The target is a GvpL/GvpF family gas vesicle protein from Cyanobacteriota.

Target sequence: MSLYLYAILQAESLDLIKNLDLKGMNTQPVQFHSLPPFAIVYSESQQDRYLASRANLIAHETVLESLMKAIDPHQAVPLPLQFGLVVDEWEEVQRDLLIPYESKLKDLINNLIGKREVSVKLFWNQTEELNLAVAENEGLRQRREALVGKILSMDEAIAIGQELEAAIEQRQQIIVEAFINTLKPLSHDYAEGELLTESMIYNGSFLIDWDKEPEFAASVEDLDKQFENRLRIRYNDFTSPYNFVKFERE

Starting minibinder: SRYEEIKAKYKALLAPKAKRLEQLGLEIAMLGDKADLSEVRREYARVKKQHDAIMRAYKAQLHREFGID

Modelled complex:
Amino acid sequence: MSLYLYAILQAESLDLIKNLDLKGMNTQPVQFHSLPPFAIVYSESQQDRYLASRANLIAHETVLESLMKAIDPHQAVPLPLQFGLVVDEWEEVQRDLLIPYESKLKDLINNLIGKREVSVKLFWNQTEELNLAVAENEGLRQRREALVGKILSMDEAIAIGQELEAAIEQRQQIIVEAFINTLKPLSHDYAEGELLTESMIYNGSFLIDWDKEPEFAASVEDLDKQFENRLRIRYNDFTSPYNFVKFERE
Amino acid sequence: SRYEEIKAKYKALLAPKAKRLEQLGLEIAMLGDKADLSEVRREYARVKKQHDAIMRAYKAQLHREFGID
């Protein structure tokens, strides 16, 4: 029987959550094991490996989010562990994780107390943005009109394609910089993620004070209005703080 | 690392194709049927085929060398 590990807590935090009834990976009960000065959130596992499938990732993330919702964030915070961490016995956890990294783990946990990660993803319609760029740029309008009814040569196609790409990139940059410049000062830390779809122009994560989320959300709404609601904004006001936990075993 | 070297190699091969597809797509969007875009549309299809072939080669090499599905 192996141990699937979700998170590390300070040992004194156990009293806040020990009655929590959760199911985790493969619907196994979520359990807590004291290894002072820490405690480990885990499930028993009959597997020693887990695929990073959507279902498994969701099960792992759901445990972390449920823990964070069950705890007063000003008293304690679970330090999330990476997906798929399986060990055979508690001595392995002590020897390979807790003892070597005790000071670093305490610092990471303390940095997260009273804070949450929020994320902002921006999407746009590139065709609509291109239409606006052309409407606002007399040079591009004149160029389009000059080509009506004509065959576009490859030399012209190269030049025009480069000009259009630059115009679109400039519009994207203006939007993204406005979001970063407004939201980053409201946060303790900031990270950019990958652009996951062709319509996504920005993927930002912010570590903010737990209690300042309404101010952050209001700023996102003001930015949405500034850009005339042309953006689709996916705002997540609560997620596991993976982007701000840089823990690597040496 | 070997993994990072392979990733960097294919990123370098894919980047100019992705950039060209973007440029051609914007031309099609701006000009639509207002101009004869036969050459632009043919080039888009040609570059798309090249891009997809490179992506398949990348995935195949990751599977072969690292067992990544």

All structures and binding outcomes below are computed predictions, not measurements.

Round 1 applies E27M+D36Q+L37M to the starting design, and the predicted hold on the target is far tighter. In binder helix 1, Met27 gives up glutamate's hydrogen bond to the target's Gly161 backbone, keeps target Ala157 and reaches Leu152, Ile160 and Leu164. The binder's loop positions 36 and 37 keep their contacts. Removing a charge from a nonpolar patch plausibly helps, although no substitution is tested alone. This variant becomes the reference, the design against which others are ranked.

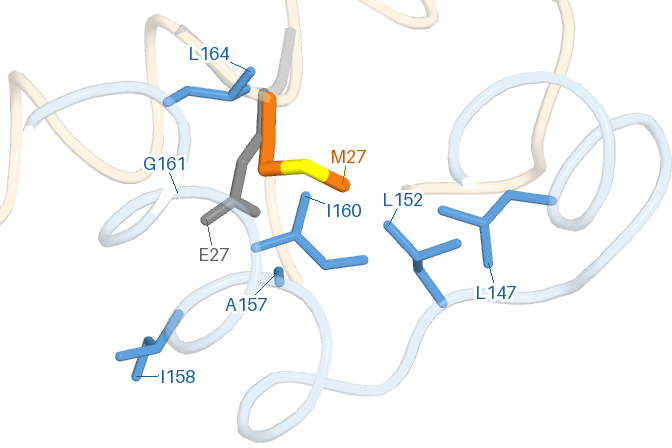
E27M, with the old side chain in gray, the new one in orange and target residues, including Leu152, Ala157, Ile160 and Leu164, in blue. Each close-up shows one of several predicted models, with close polar atoms joined by dashes; the text follows the consensus of the predictions, so the two can differ.

If E22D+Q36M+V40L is applied in round 2, predicted binding drops sharply. In the reference, binder Glu22, Gln36 and Val40 rest against target Glu165, Ile151 and Ala157, respectively. The variant cannot be placed reliably on the target, so its contacts offer no explanation.

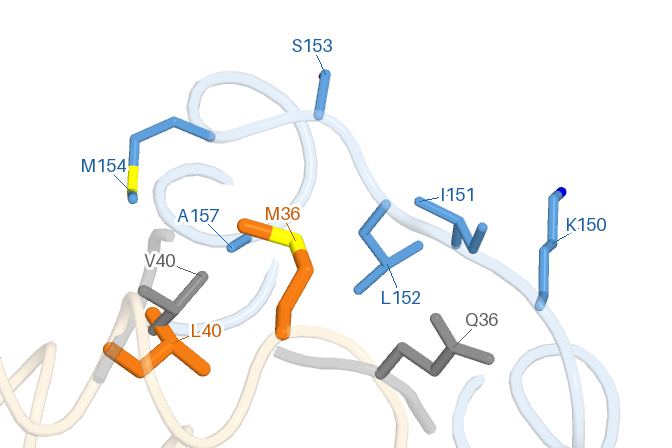
Q36M and V40L near target Ile151, Leu152 and Ala157.

Once Q36I+E39L is introduced in round 3, the modeled interaction weakens greatly. Binder Ile36 preserves the backbone hydrogen bonds to target Lys150 and Leu152, but Leu39 in helix 2 only grazes target Met154, where glutamate packed. Binder Lys34 also loses target Val148. These modest shifts do not readily explain so large a drop.

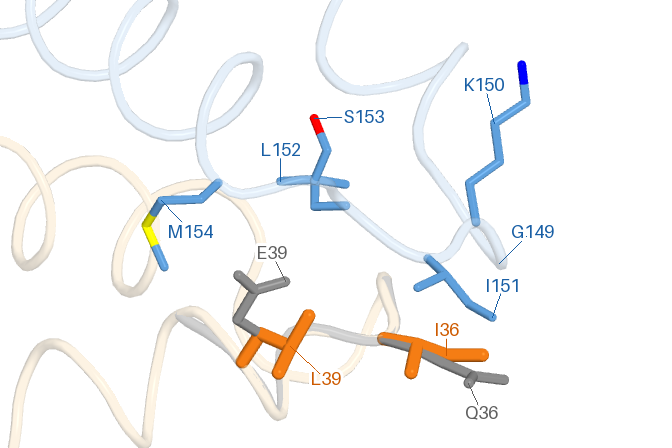
Q36I and E39L near target Lys150, Ile151 and Met154.

In round 4, modeling suggests that A35W costs the binder much of its affinity. Ala35 in the binder's loop lies at the edge of contact with target Leu147, Gly149, Lys150 and Leu152. Tryptophan takes over target Val148 from binder Lys34, and binder Leu31 loses target Leu152. The bulky ring probably disturbs the fit between the two loops.

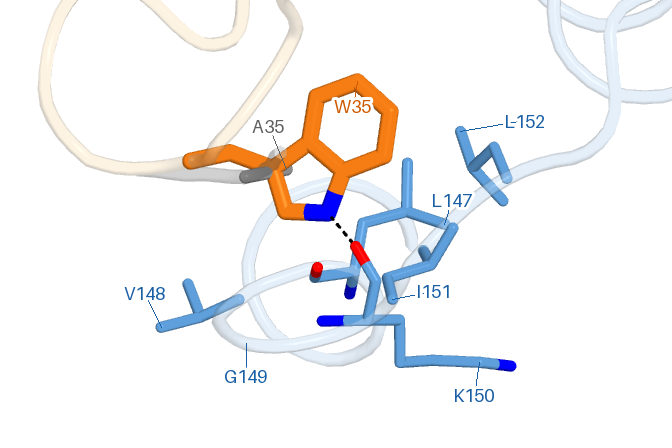
A35W beside target Leu147 through Leu152.

The substitution in round 5 is L26F, and the predicted hold is looser. In binder helix 1, phenylalanine meets the same target residues as leucine: Leu130, Leu164, Glu165 and Ile168. Binder Glu22 and Gln23, however, lose their packing against target Glu165 and Gln162, respectively. The ring may be accommodated at the expense of its neighbors.

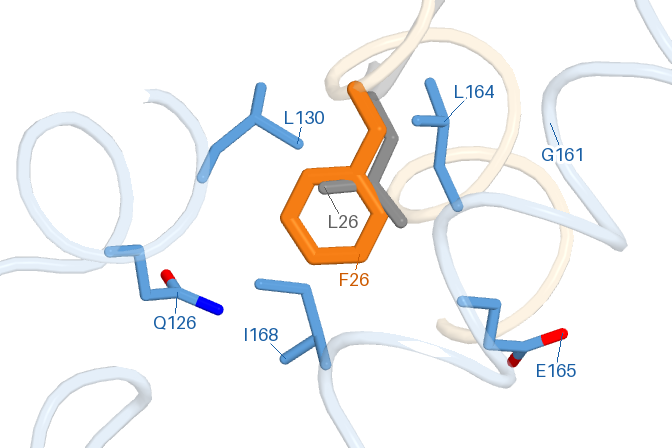
L26F among target Leu130, Leu164, Glu165 and Ile168.

If A29H+M30F+Q36D is applied in round 6, computed binding stays about flat. Binder His29 packs against target Thr127 and Leu130 and hydrogen-bonds to Asn131, whereas alanine hardly reached the surface. Binder Phe30 adds target Leu140 and Ile160 to methionine's contacts, and binder Asp36 keeps the loop's backbone bonds. The added contacts bring no net benefit, and the substitutions are not carried forward.

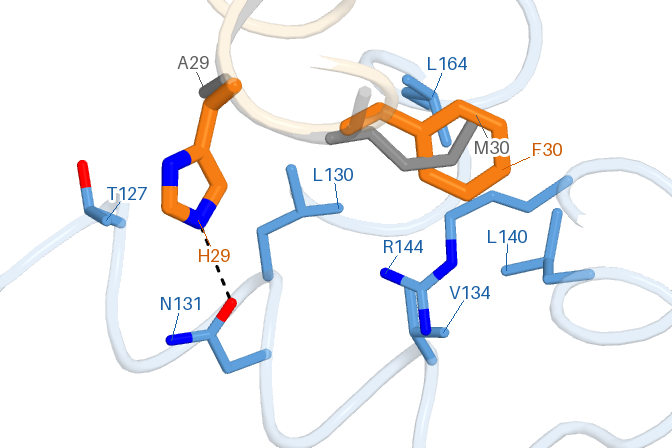
M30F and A29H near target Thr127, Leu130, Asn131 and Leu140.

With L31Q+G67V in round 7, the predicted interaction persists largely unaltered. Binder Gln31 exchanges leucine's packing against target Leu147 and Leu152 for a hydrogen bond to the target's Arg144 backbone. Near the binder's C terminus, Val67 touches target Leu51 but lacks glycine's backbone bond to target Ser53. The gains and losses may cancel.

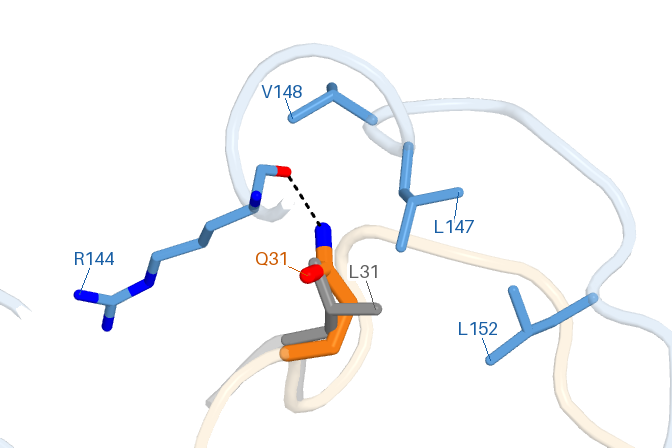
L31Q near target Arg144, Leu147 and Leu152.

Modeling in round 8 suggests that the binder roughly retains its affinity with E39Q+E65D. Binder Gln39 lies against target Met154 as glutamate did, so the charge there appears dispensable. Later in helix 2, the shorter Asp65 gives up only a marginal contact with target Arg49.

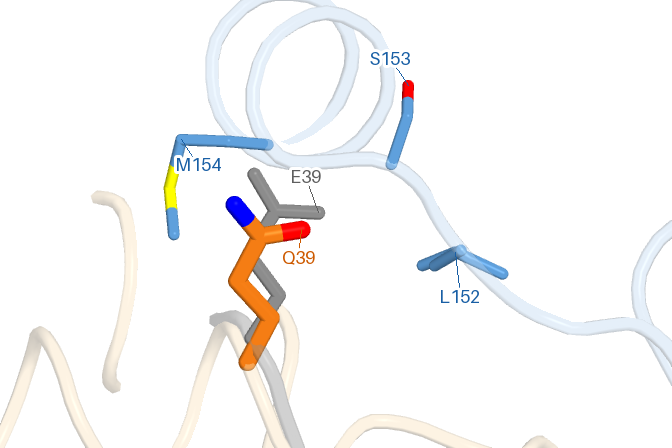
E39Q beside target Leu152, Ser153 and Met154.

Round 9 makes the substitution L26Y, and the modeled hold loosens. Like phenylalanine, binder Tyr26 finds no partners beyond those of leucine, and binder Glu22 again leaves target Glu165. Taken together, the single substitutions suggest that this mostly aliphatic site suits leucine's shape better than a flat ring.

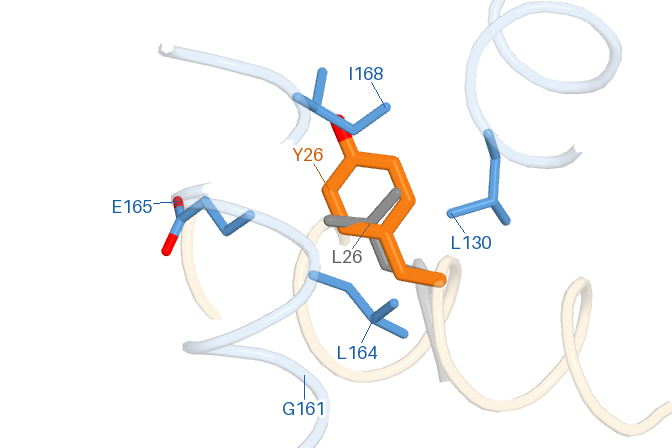
L26Y among target Leu130, Leu164 and Ile168.

If E22H+L26Y+E39I is applied in round 10, binding is expected to stay about level. Binder Tyr26 keeps the same partners, His22 trades packing against target Glu165 for a hydrogen bond to target Glu198, and binder Ile39 scarcely reaches target Met154. Because L26Y alone ranks lower, the other substitutions apparently compensate, perhaps by removing the binder's Glu22 from an acidic neighborhood.

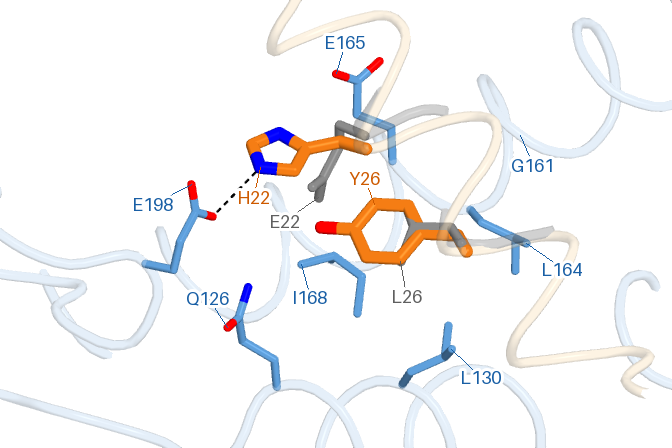
L26Y and E22H near target Leu130, Glu165 and Glu198.

Once K7N+L31F+G67A is introduced in round 11, the computed interaction weakens. Binder Asn7 lacks lysine's salt bridge to target Glu194, and binder Ala67 lacks glycine's backbone bond to target Ser53. Binder Phe31 keeps target Arg144 and Leu147 but loses Leu152, while binder Met30 loses target Val134. New hydrogen bonds from binder Gln36 to the target backbone seem insufficient to compensate, and no one substitution can be blamed.

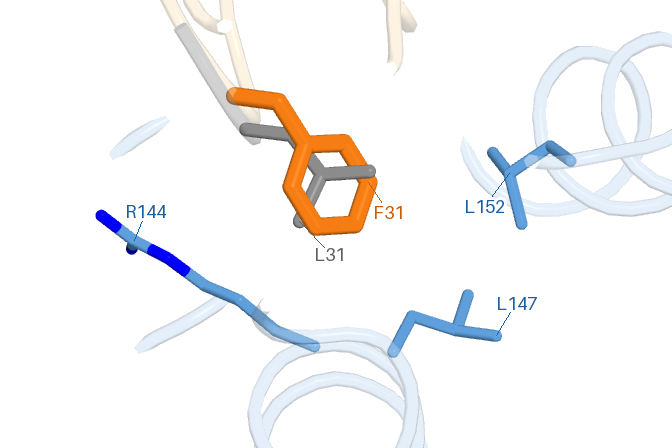
L31F near target Arg144, Leu147 and Leu152.

In round 12, modeling indicates that Q36V leaves affinity about the same. Binder Val36 still packs against target Ile151 and pairs with the backbone of target Lys150 and Leu152. Those bonds use main-chain atoms, which may explain the tolerance, though not the contrast with Q36I+E39L. Binder Leu24 and Val40 gain contact with target Met154 to no evident effect.

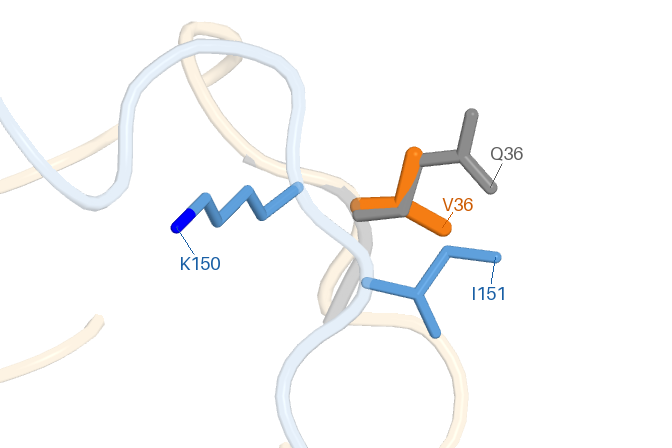
Q36V beside target Lys150 and Ile151.

Round 13 tests F66Y, and the predicted hold is neither clearly tighter nor looser. At the end of binder helix 2, both residues form a backbone hydrogen bond with target Ala52, and the added hydroxyl finds no partner on the target. The round 1 variant remains the reference.

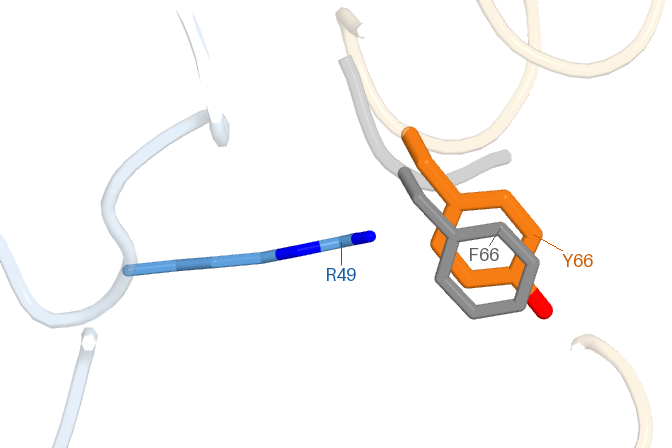
F66Y near target Arg49.

If E22L+M30Y is applied in round 14, predicted binding goes up. Binder Tyr30 keeps methionine's contacts with target Val134, Arg144 and Leu164 and adds Leu140 and Ile160. Unlike the phenylalanine of round 6, it also hydrogen-bonds to the backbone of target Leu140 and Arg144. Binder Leu22 packs against target Glu165 as glutamate did, but without the like charge. The hydroxyl, the relief of repulsion or both may be responsible. This variant becomes the reference.

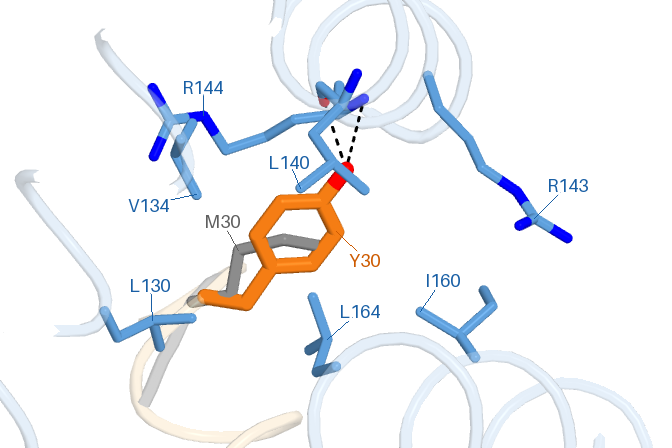
M30Y among target Val134, Leu140, Arg144 and Ile160.

Once M27V is introduced in round 15, the modeled interaction strengthens. Binder Val27 keeps target Ala157 and Ile160 but no longer reaches Leu152, while binder Val40 gains target Met154. A compact nonpolar side chain may let the surfaces settle together, and it has less flexibility to lose on binding than methionine. The substitution is kept.

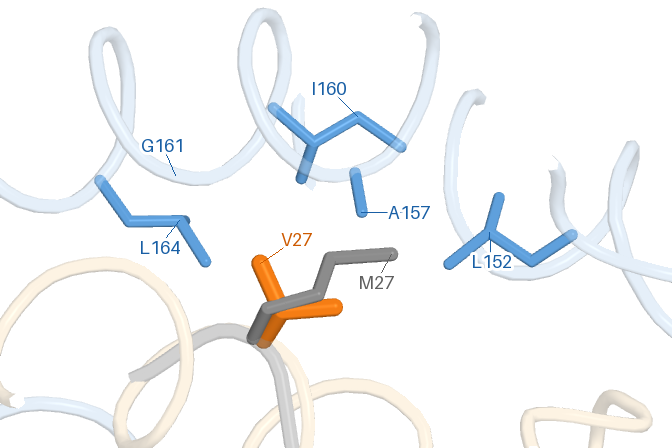
M27V near target Leu152, Ala157 and Ile160.

The highest-ranked variant is that of round 15, which carries E22L+E27V+M30Y+D36Q+L37M relative to the starting design. It is predicted to bind far better than the start, and its interface is modeled with confidence.

Final sequence: SRYEEIKAKYKALLAPKAKRLLQLGLVIAYLGDKAQMSEVRREYARVKKQHDAIMRAYKAQLHREFGID

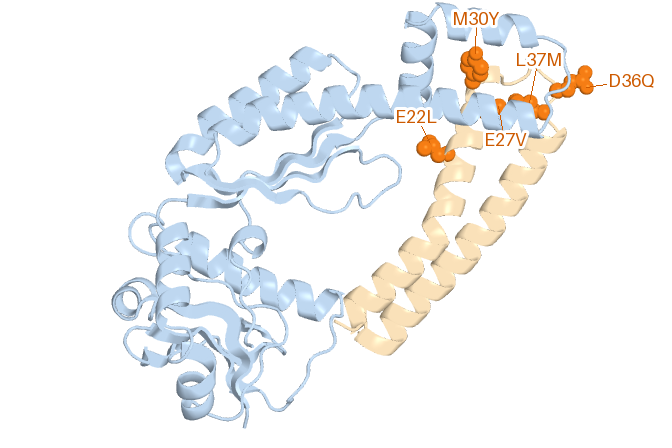
The whole final complex, with the target in pale blue, the binder in pale orange and side chains that differ from the start as orange spheres.

The predictions favor a binder whose first helix presents a largely nonpolar face to the target's helices. On that face they favor leucine at 26 against target Leu130, Leu164 and Ile168, and a compact valine at 27 against target Ala157 and Ile160. They also favor, as a pair, leucine at 22 beside target Glu165 and tyrosine at 30, which combines packing with hydrogen bonds to the target backbone. Binder Leu31 covers target Leu147 and Leu152. Polar contacts complete the face, with binder Lys19 and Gln23 engaging target Glu165, and binder Lys7 engaging target Glu194.

In the binder's loop, positions 34 and 36 pair with the backbone of target Gly149, Lys150 and Leu152, and position 36 accepts glutamine or valine. Binder Met37 rests against target Leu152, and helix 2 meets target Met154 through positions 39, 40 and 43. The predictions disfavor tryptophan in place of the small Ala35, an aromatic ring introduced alone at 26 and, less certainly, acidic residues at 22 and 27. They also disfavor E22D+Q36M+V40L, Q36I+E39L and K7N+L31F+G67A, although the responsible substitutions remain unresolved.